The target is a glyoxalase-like domain protein from the Terrabacteria group.

Target sequence: MSEPTPAPVNTVTWWELPVTDLDQAKSFYGAVFGWTFTPFGEGYEGILNGSEMIGGLWQAPELAPSDGIRVYVNVADLEATLAAAEAAGGTVRNTREEVGGDMGWWAQIVDPGGRLVGLCTDNAAA

Starting minibinder: SRKERLLRRLQEYYEKMVEAVAIFDKVYDETRKSLSDDEAEEAQAPHLARKASIMLRYKAVLRELRAEEEAEEERRRRRRR

In silico complex, binder last:
């Protein structure tokens, strides 16, 4: 049957919303968006919208008002993306690092307004 | 079968994610007790990236498994006419 679908590039592939009351959050987002949830151990739920897993709820012990969603964007060429971010007025927080366990590579950028954005790729450096 | 291989891979990524969640939570707790916010975020970042990388793979396998299940269901409906 079908060929496996590669991960979309330049698209948020994972995000994580910190919450302090996991059951309350599940009830709220379930009621508002019809999301369902799959536990990954204690204090973490994968979020399903229909058949698509879209992100995670992470139970944090407390939230500051500045806490927000952390996002990861899958990219084809990590180094080209880092260079483009700097050229566009951002900064590189860290360059390519291995995730470990043959799970690809990651890096982080900061946009001109100070927001941290994670990057990931399955592609080795050229 | 392809479905059996996908189920095995899904279980493997599930187990890796459960472990990664537990490790991140421990790192988060330890670093917030003794480090500045910036230092804590730096120490936490590779563990957060690991969760994201595992989930990228988990959901790709889940998507493939769903497609395989839908194809099997369609074949069964056609045979039972």
């Amino acid at each position: 049957m079908s060929e496996p679908t590669p991960a979309p590039v330049n698209t948020v592939t994972w995000w994580e919303l910190p919450v302090t009351d996991l059951d309350q959050a599940k009830s709220f987002y379930g009621a508002v968006f019809g999301w369902t949830f799959t536990p990954f151990g204690e204090g973490y739920e994968g979020i399903l919208n229909g058949s698509e897993m879209i992100g995670g709820l992470w139970q944090a012990p407390e939230l500051a008002p500045s806490d927000g969603i952390r996002v990861y964007v899958n990219v084809a060429d990590l180094e080209a993306t880092l260079a483009a971010a700097e050229a566009a007025g951002g900064t590189v927080r860290n360059t390519r690092e291995e995730v470990g366990g043959d799970m690809g590579w990651w890096a982080q950028i900061v946009d001109p307004g100070g927001r941290l954005v994670g990057l990931c790729t399955d592609n080795a450096a050229a | 079968s392809r479905k059996e291989r996908l189920l095995r891979r899904l279980q493997e990524y599930y187990e890796k994610m459960v472990e990664a969640v537990a490790i991140f939570d421990k790192v988060y707790d330890e670093t917030r007790k003794s480090l500045s916010d910036d230092e804590a975020e730096e120490a936490q970042a590779p563990h957060l990236a690991r969760k994201a990388s595992i989930m990228l793979r988990y959901k790709a396998v889940l998507r493939e498994l769903r497609a395989e299940e839908e194809a099997e269901e369609e074949r069964r409906r056609r045979r039972r006419r």

All structures and outcomes here are computed predictions, not measurements.

Is M55L with E64S predicted to bind tighter, looser or the same? Much looser. In the binder's second helix, M55 nestles against the target's W14, F40 and M53, while E64 meets target P4. The mutant has no reliably modelled position on the target. Branched leucine may fit poorly where flexible methionine sat, but neither mutation can be blamed alone. The starting sequence remains the working design.

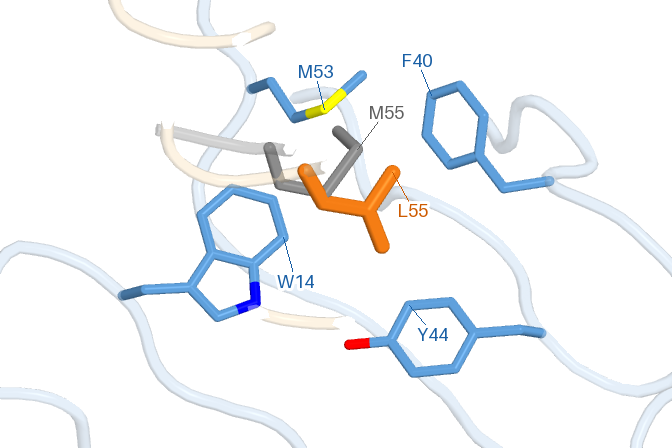
M55L beside target W14, F40, Y44 and M53, with the old side chain gray, the new one orange and target residues blue. Throughout, dashed lines are the polar contacts of just the one model drawn; the text counts only contacts that most of the models share.

Does E42R leave predicted binding intact? Yes, essentially untouched. E42, in the second helix, has no lasting partner, whereas arginine lies against target R93 despite their shared positive charge. Binder D38 gains a salt bridge to R93, while binder E41 loses one to target R70. The changes may cancel, and the mutation is set aside.

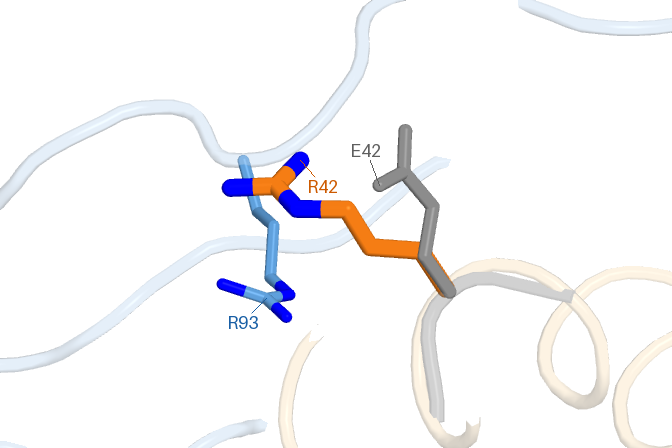
E42R and target R93.

What happens to binding in the P46L mutant? It likely drops sharply. Proline's ring, in the second helix, rests against target W106, and leucine fails to keep that contact. Binder K16 also leaves target M103, and binder R50 loses its hydrogen bond to the backbone of target G100. Proline may help position this stretch of helix, and it stays.

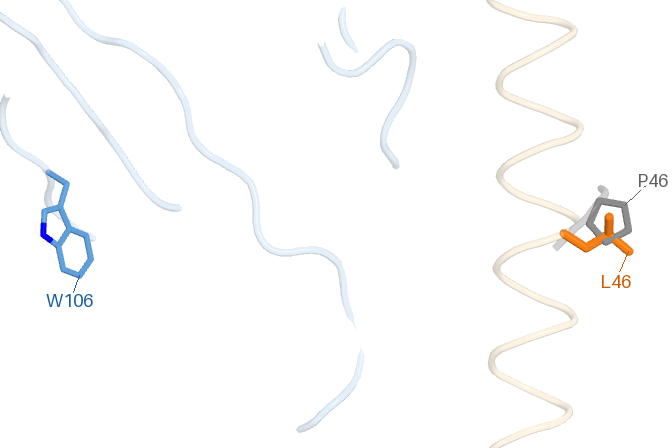
P46L and target W106.

What is the predicted verdict on E42Q? About the same binding. Glutamine removes the negative charge but, like glutamate, finds no consistent partner on the target. The working design is unchanged.

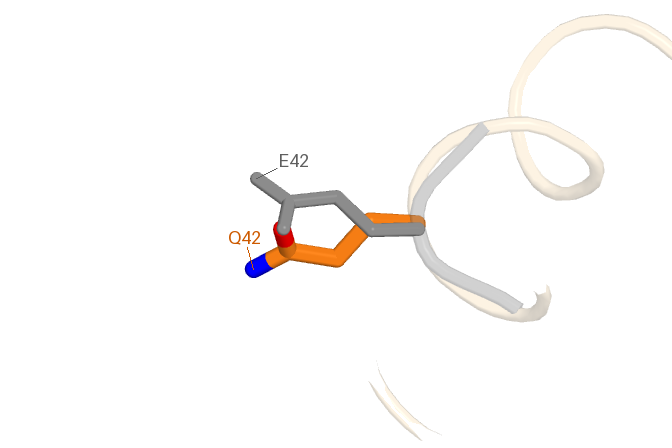
E42Q, with no target residue near enough to draw.

Does modelled binding survive F24G with M55A? It comes out weaker. F24, in the first helix, lies against target W58, which glycine cannot reach. Alanine at 55 keeps target W14 but gives up F40 and M53. Binder E41 also loses its salt bridge to target R70, and binder K51 ends up near that like charge. Both mutations strip away hydrophobic surface, so either could be responsible, and neither is kept.

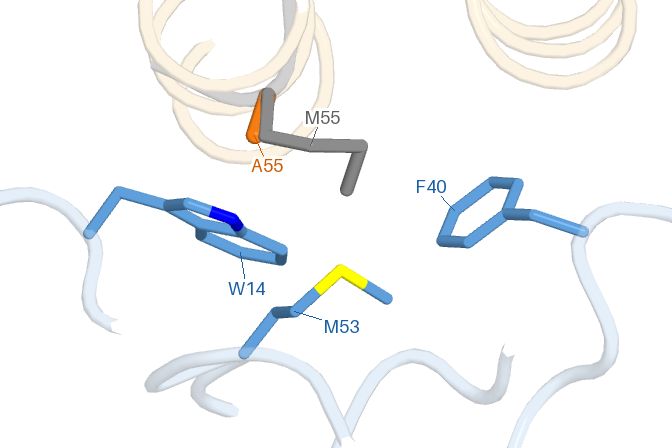
M55A with target W14, F40 and M53.

What happens to binding with R57K? It likely stays put. Lysine preserves this second-helix position's salt bridge to target D122 and its contact with M103, but not the hydrogen bond to M103's backbone. Binder S53 and L56 lose contacts too, while binder Y28 and R32 gain polar links to target D67 and E62. Either positive side chain seems to serve, and arginine stays.

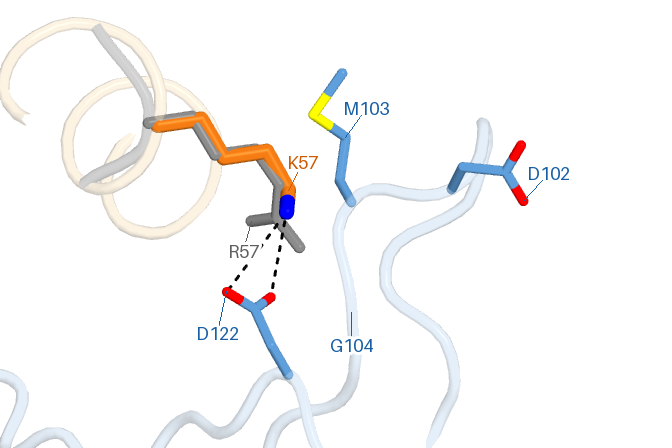
R57K among target D102, M103, G104 and D122.

Is R77G predicted to bind tighter, looser or the same? The same. Near the end of the second helix, neither arginine nor glycine engages the target, so the mutation is left behind.

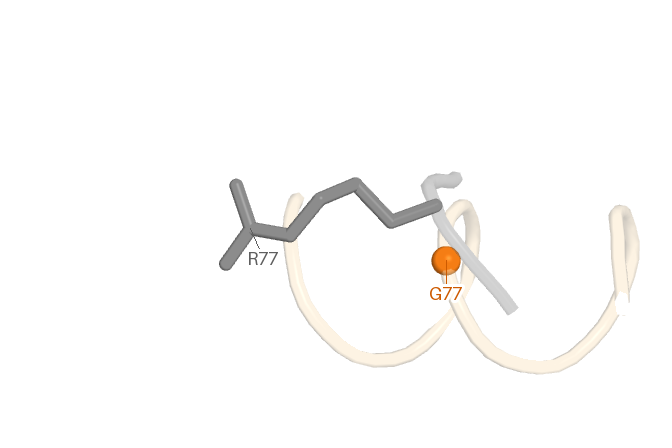
R77G, with no target residue close enough to show.

Does R2Y preserve predicted binding? Yes, with little change. At the start of the first helix, arginine only grazes target S2, and tyrosine makes no lasting contact. Binder L48 slips away from target Y72 at no apparent cost. The working design keeps R2.

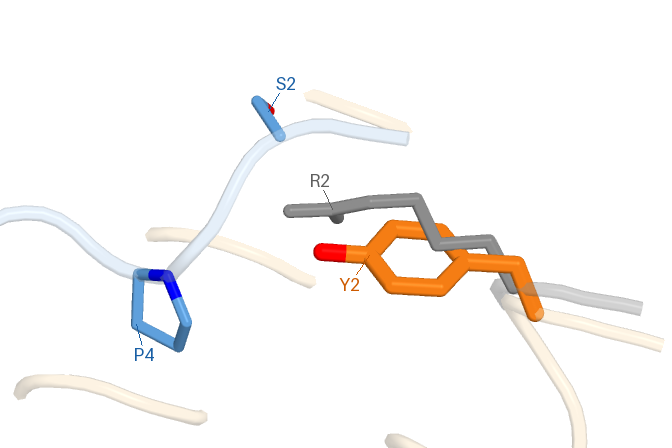
R2Y near target S2 and P4.

What happens to binding when L48Y and K59A come together? It likely goes up. Both sit in the second helix. L48 touches target R70 and Y72, and tyrosine retains R70. K59 hydrogen-bonds to the backbone of target T13 and leans on W14 and M53, whereas alanine just brushes M53. Binder Y13 and K16 also let go of target M103. These losses do not explain the gain, and this mutant cannot divide the credit. Both mutations enter the working design.

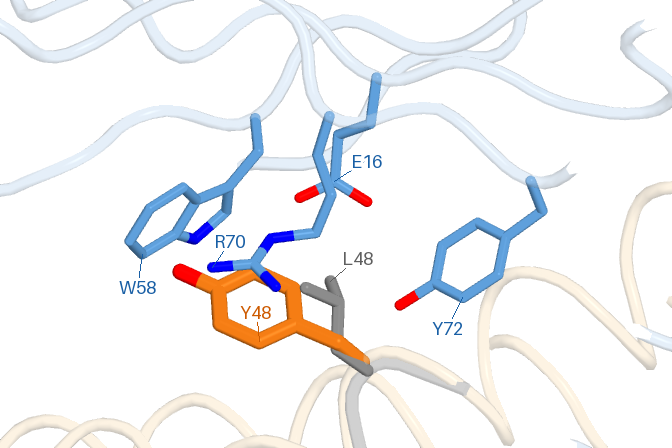
L48Y with target E16, W58, R70 and Y72.

On this new background, is E42R predicted to be tighter, looser or the same? Tighter. Arginine again replaces an unengaged glutamate and lies against target R93, but now binder D38 and E41 both form salt bridges with R93. Those acidic neighbours may more than offset the repulsion between the arginines. A mutation that was neutral earlier is now carried forward.

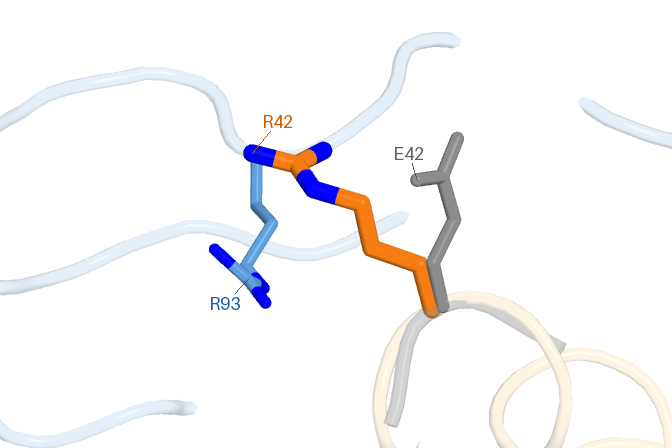
E42R beside target R93.

Does P46R leave predicted binding intact? No, it impairs it badly. Arginine keeps proline's contact with target W106 and adds a salt bridge to E97. However, the binder's A49 loses its backbone hydrogen bond to target Y72, Y48 leaves target E16, and M55 leaves target M53. Together with P46L, this suggests that proline's compact shape or its effect on the backbone helps seat the helix. P46 stays.

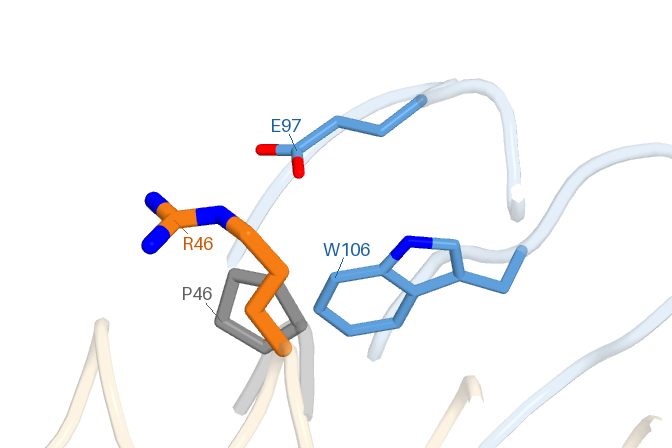
P46R with target E97 and W106.

What happens to binding in the E74R mutant? It likely holds level. This charge reversal lies far along the second helix, where neither side chain has a regular partner on the target. It is not adopted.

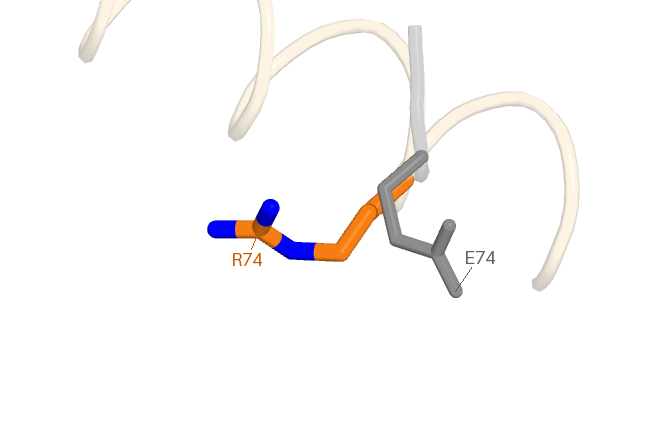
E74R, with no target residue within drawing range.

How does E64Q compare in predicted binding? About the same. Glutamate skims the target's E3, P4 and T5, and glutamine skims only P4, while binder R42 gains a hydrogen bond to the backbone of target R93. The charge at 64 seems dispensable, which hints that M55L was the costlier half of the first mutant, although serine here was never tested alone. E64 remains.

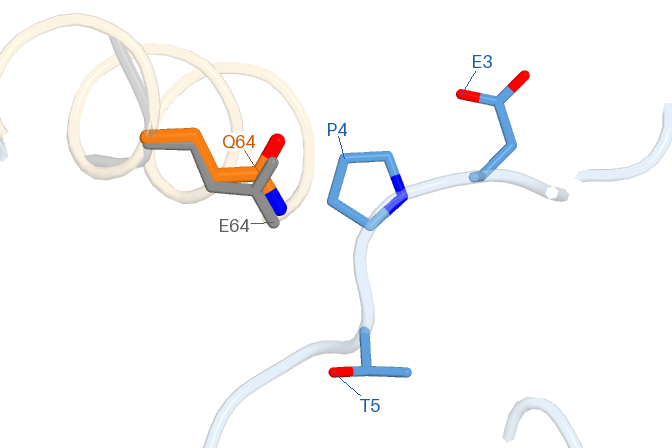
E64Q near target E3, P4 and T5.

Does predicted binding hold up under the reversal A59K? No, it weakens. Alanine touches only target M53, while lysine regains W14 and the hydrogen bond to T13's backbone. Yet binder D25 loses its hydrogen bond to target W58, and binder Y48 parts from target E16. The long lysine may win local contacts at the expense of the wider fit. This supports a role for K59A in the earlier gain, and alanine is retained.

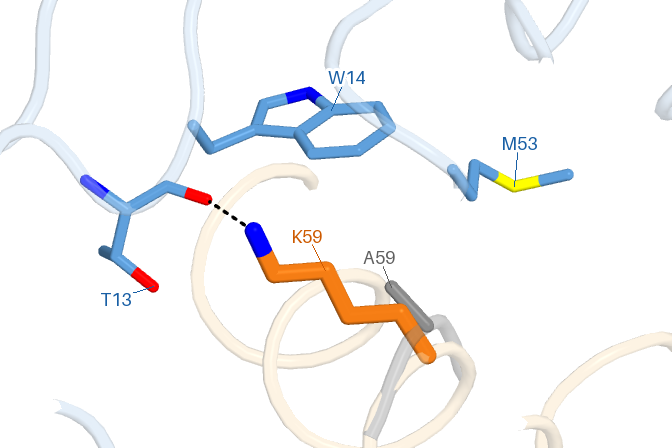
A59K with target T13, W14 and M53.

What happens to binding with A52I? It likely falls steeply. Alanine, midway along the second helix, sits against target W14 and Y72. Isoleucine touches the same rings, but binder A49 loses its backbone hydrogen bond to Y72 and binder Y48 loses target E16. The branched side chain probably props the helix away from a close-fitting surface. The working design keeps A52.

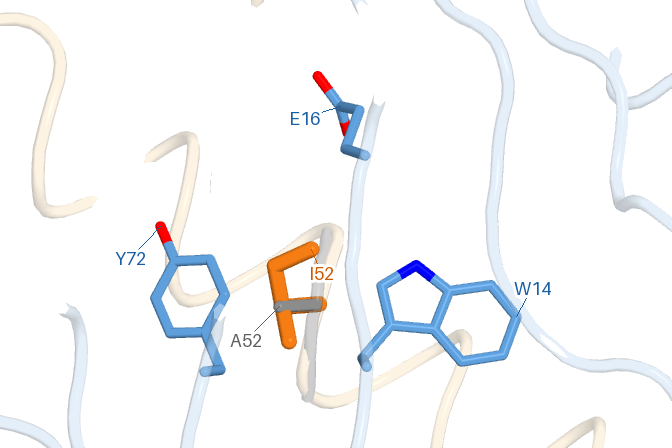
A52I with target W14, E16 and Y72.

Is A49E with A60V predicted to bind tighter, looser or the same? Looser. Both are in the second helix. Glutamate at 49 touches target Y72 and W106 but lacks the backbone hydrogen bond that alanine makes to Y72. Valine at 60 adds target T5 to alanine's contact with P4. Binder E41, Y48 and R50 lose their links to target R93, E16 and V99, respectively. Crowding a charge against aromatic rings is a plausible cause, though the mutations are not separated. Both are dropped.

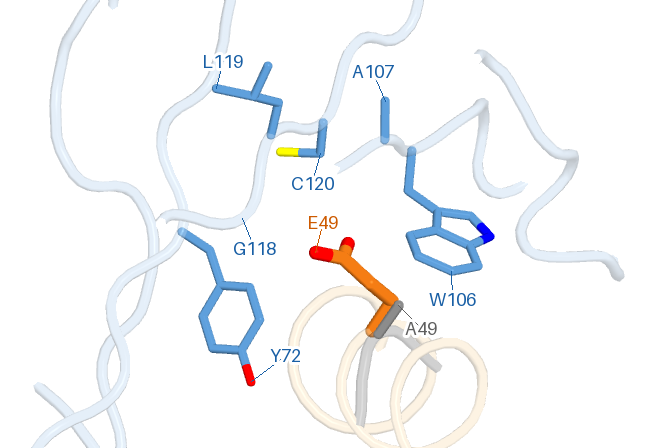
A49E among target residues including Y72, W106 and C120.

Does D25Y leave predicted binding intact? Yes, and it improves it. Aspartate, in the first helix, hydrogen-bonds to target W58. Tyrosine spreads across target G43, W58 and Q59 and hydrogen-bonds to the backbones of G43 and Q59. Binder Y28, R32 and D37 gain contacts along the target's P65 to D67 loop, although R32 gives up target E62 and binder Y48 loses target E16. A broad ring with a polar tip seems to suit this patch, and Y25 joins the working design.

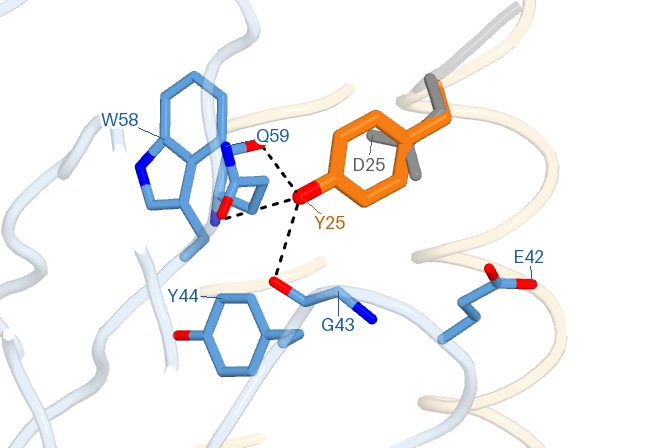
D25Y with target residues including G43, W58 and Q59.

What happens to binding in the R66K mutant? It likely stays where it is. Arginine, in the second helix, rests against target S51. Lysine keeps that contact and adds a hydrogen bond with no clear benefit, so R66 is retained.

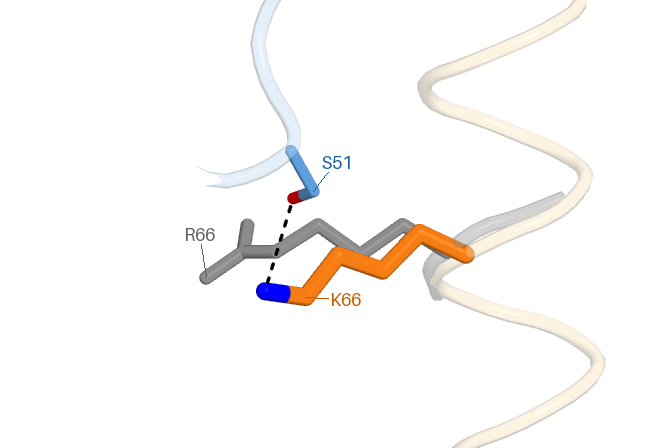
R66K and target S51.

The best design overall carries D25Y, E42R, L48Y and K59A. It is predicted to bind far better than the start, with a confidently modelled interface.

Final sequence: SRKERLLRRLQEYYEKMVEAVAIFYKVYDETRKSLSDDEAERAQAPHYARKASIMLRYAAVLRELRAEEEAEEERRRRRRR

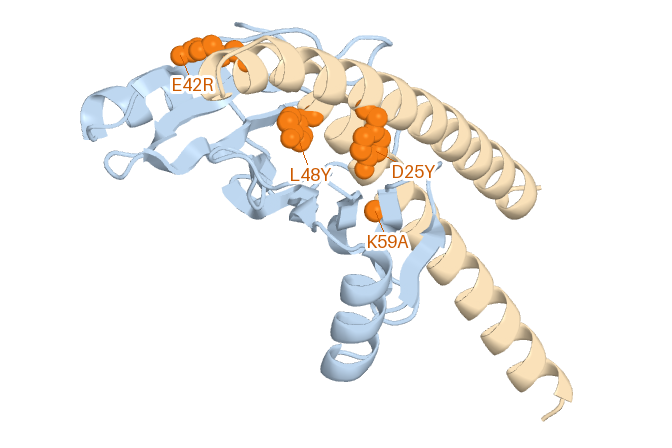
The final complex, with the target pale blue, the binder pale orange and side chains that differ from the start as orange spheres.

The predictions favor a binder that covers this target's exposed hydrophobic side chains. In the first helix, Y14, M17, V18 and V21 cover the patch around target F40 and Y44, though these positions were never varied. Aromatics at binder 24, 25, 28 and 48 gather around target W58, with the clearest evidence for tyrosine at 25. In the second helix, the predictions favor proline at 46 against target W106, small alanines at 52, 59 and probably 49, and probably methionine at 55 against target W14, F40 and M53.

Around that core, the modelled interface pairs acidic binder residues at 38 and 41 with target R93, and arginine or lysine at 57 with target D122. Arginine at 42 helps only in some backgrounds, while the changes tried singly at 2, 64, 66, 74 and 77 matter little. The predictions argue against replacing P46, adding bulk at 52, restoring lysine at 59 or trimming 24 and 55 together. An extra salt bridge or hydrogen bond appears to be a poor trade when it unsettles the surrounding fit.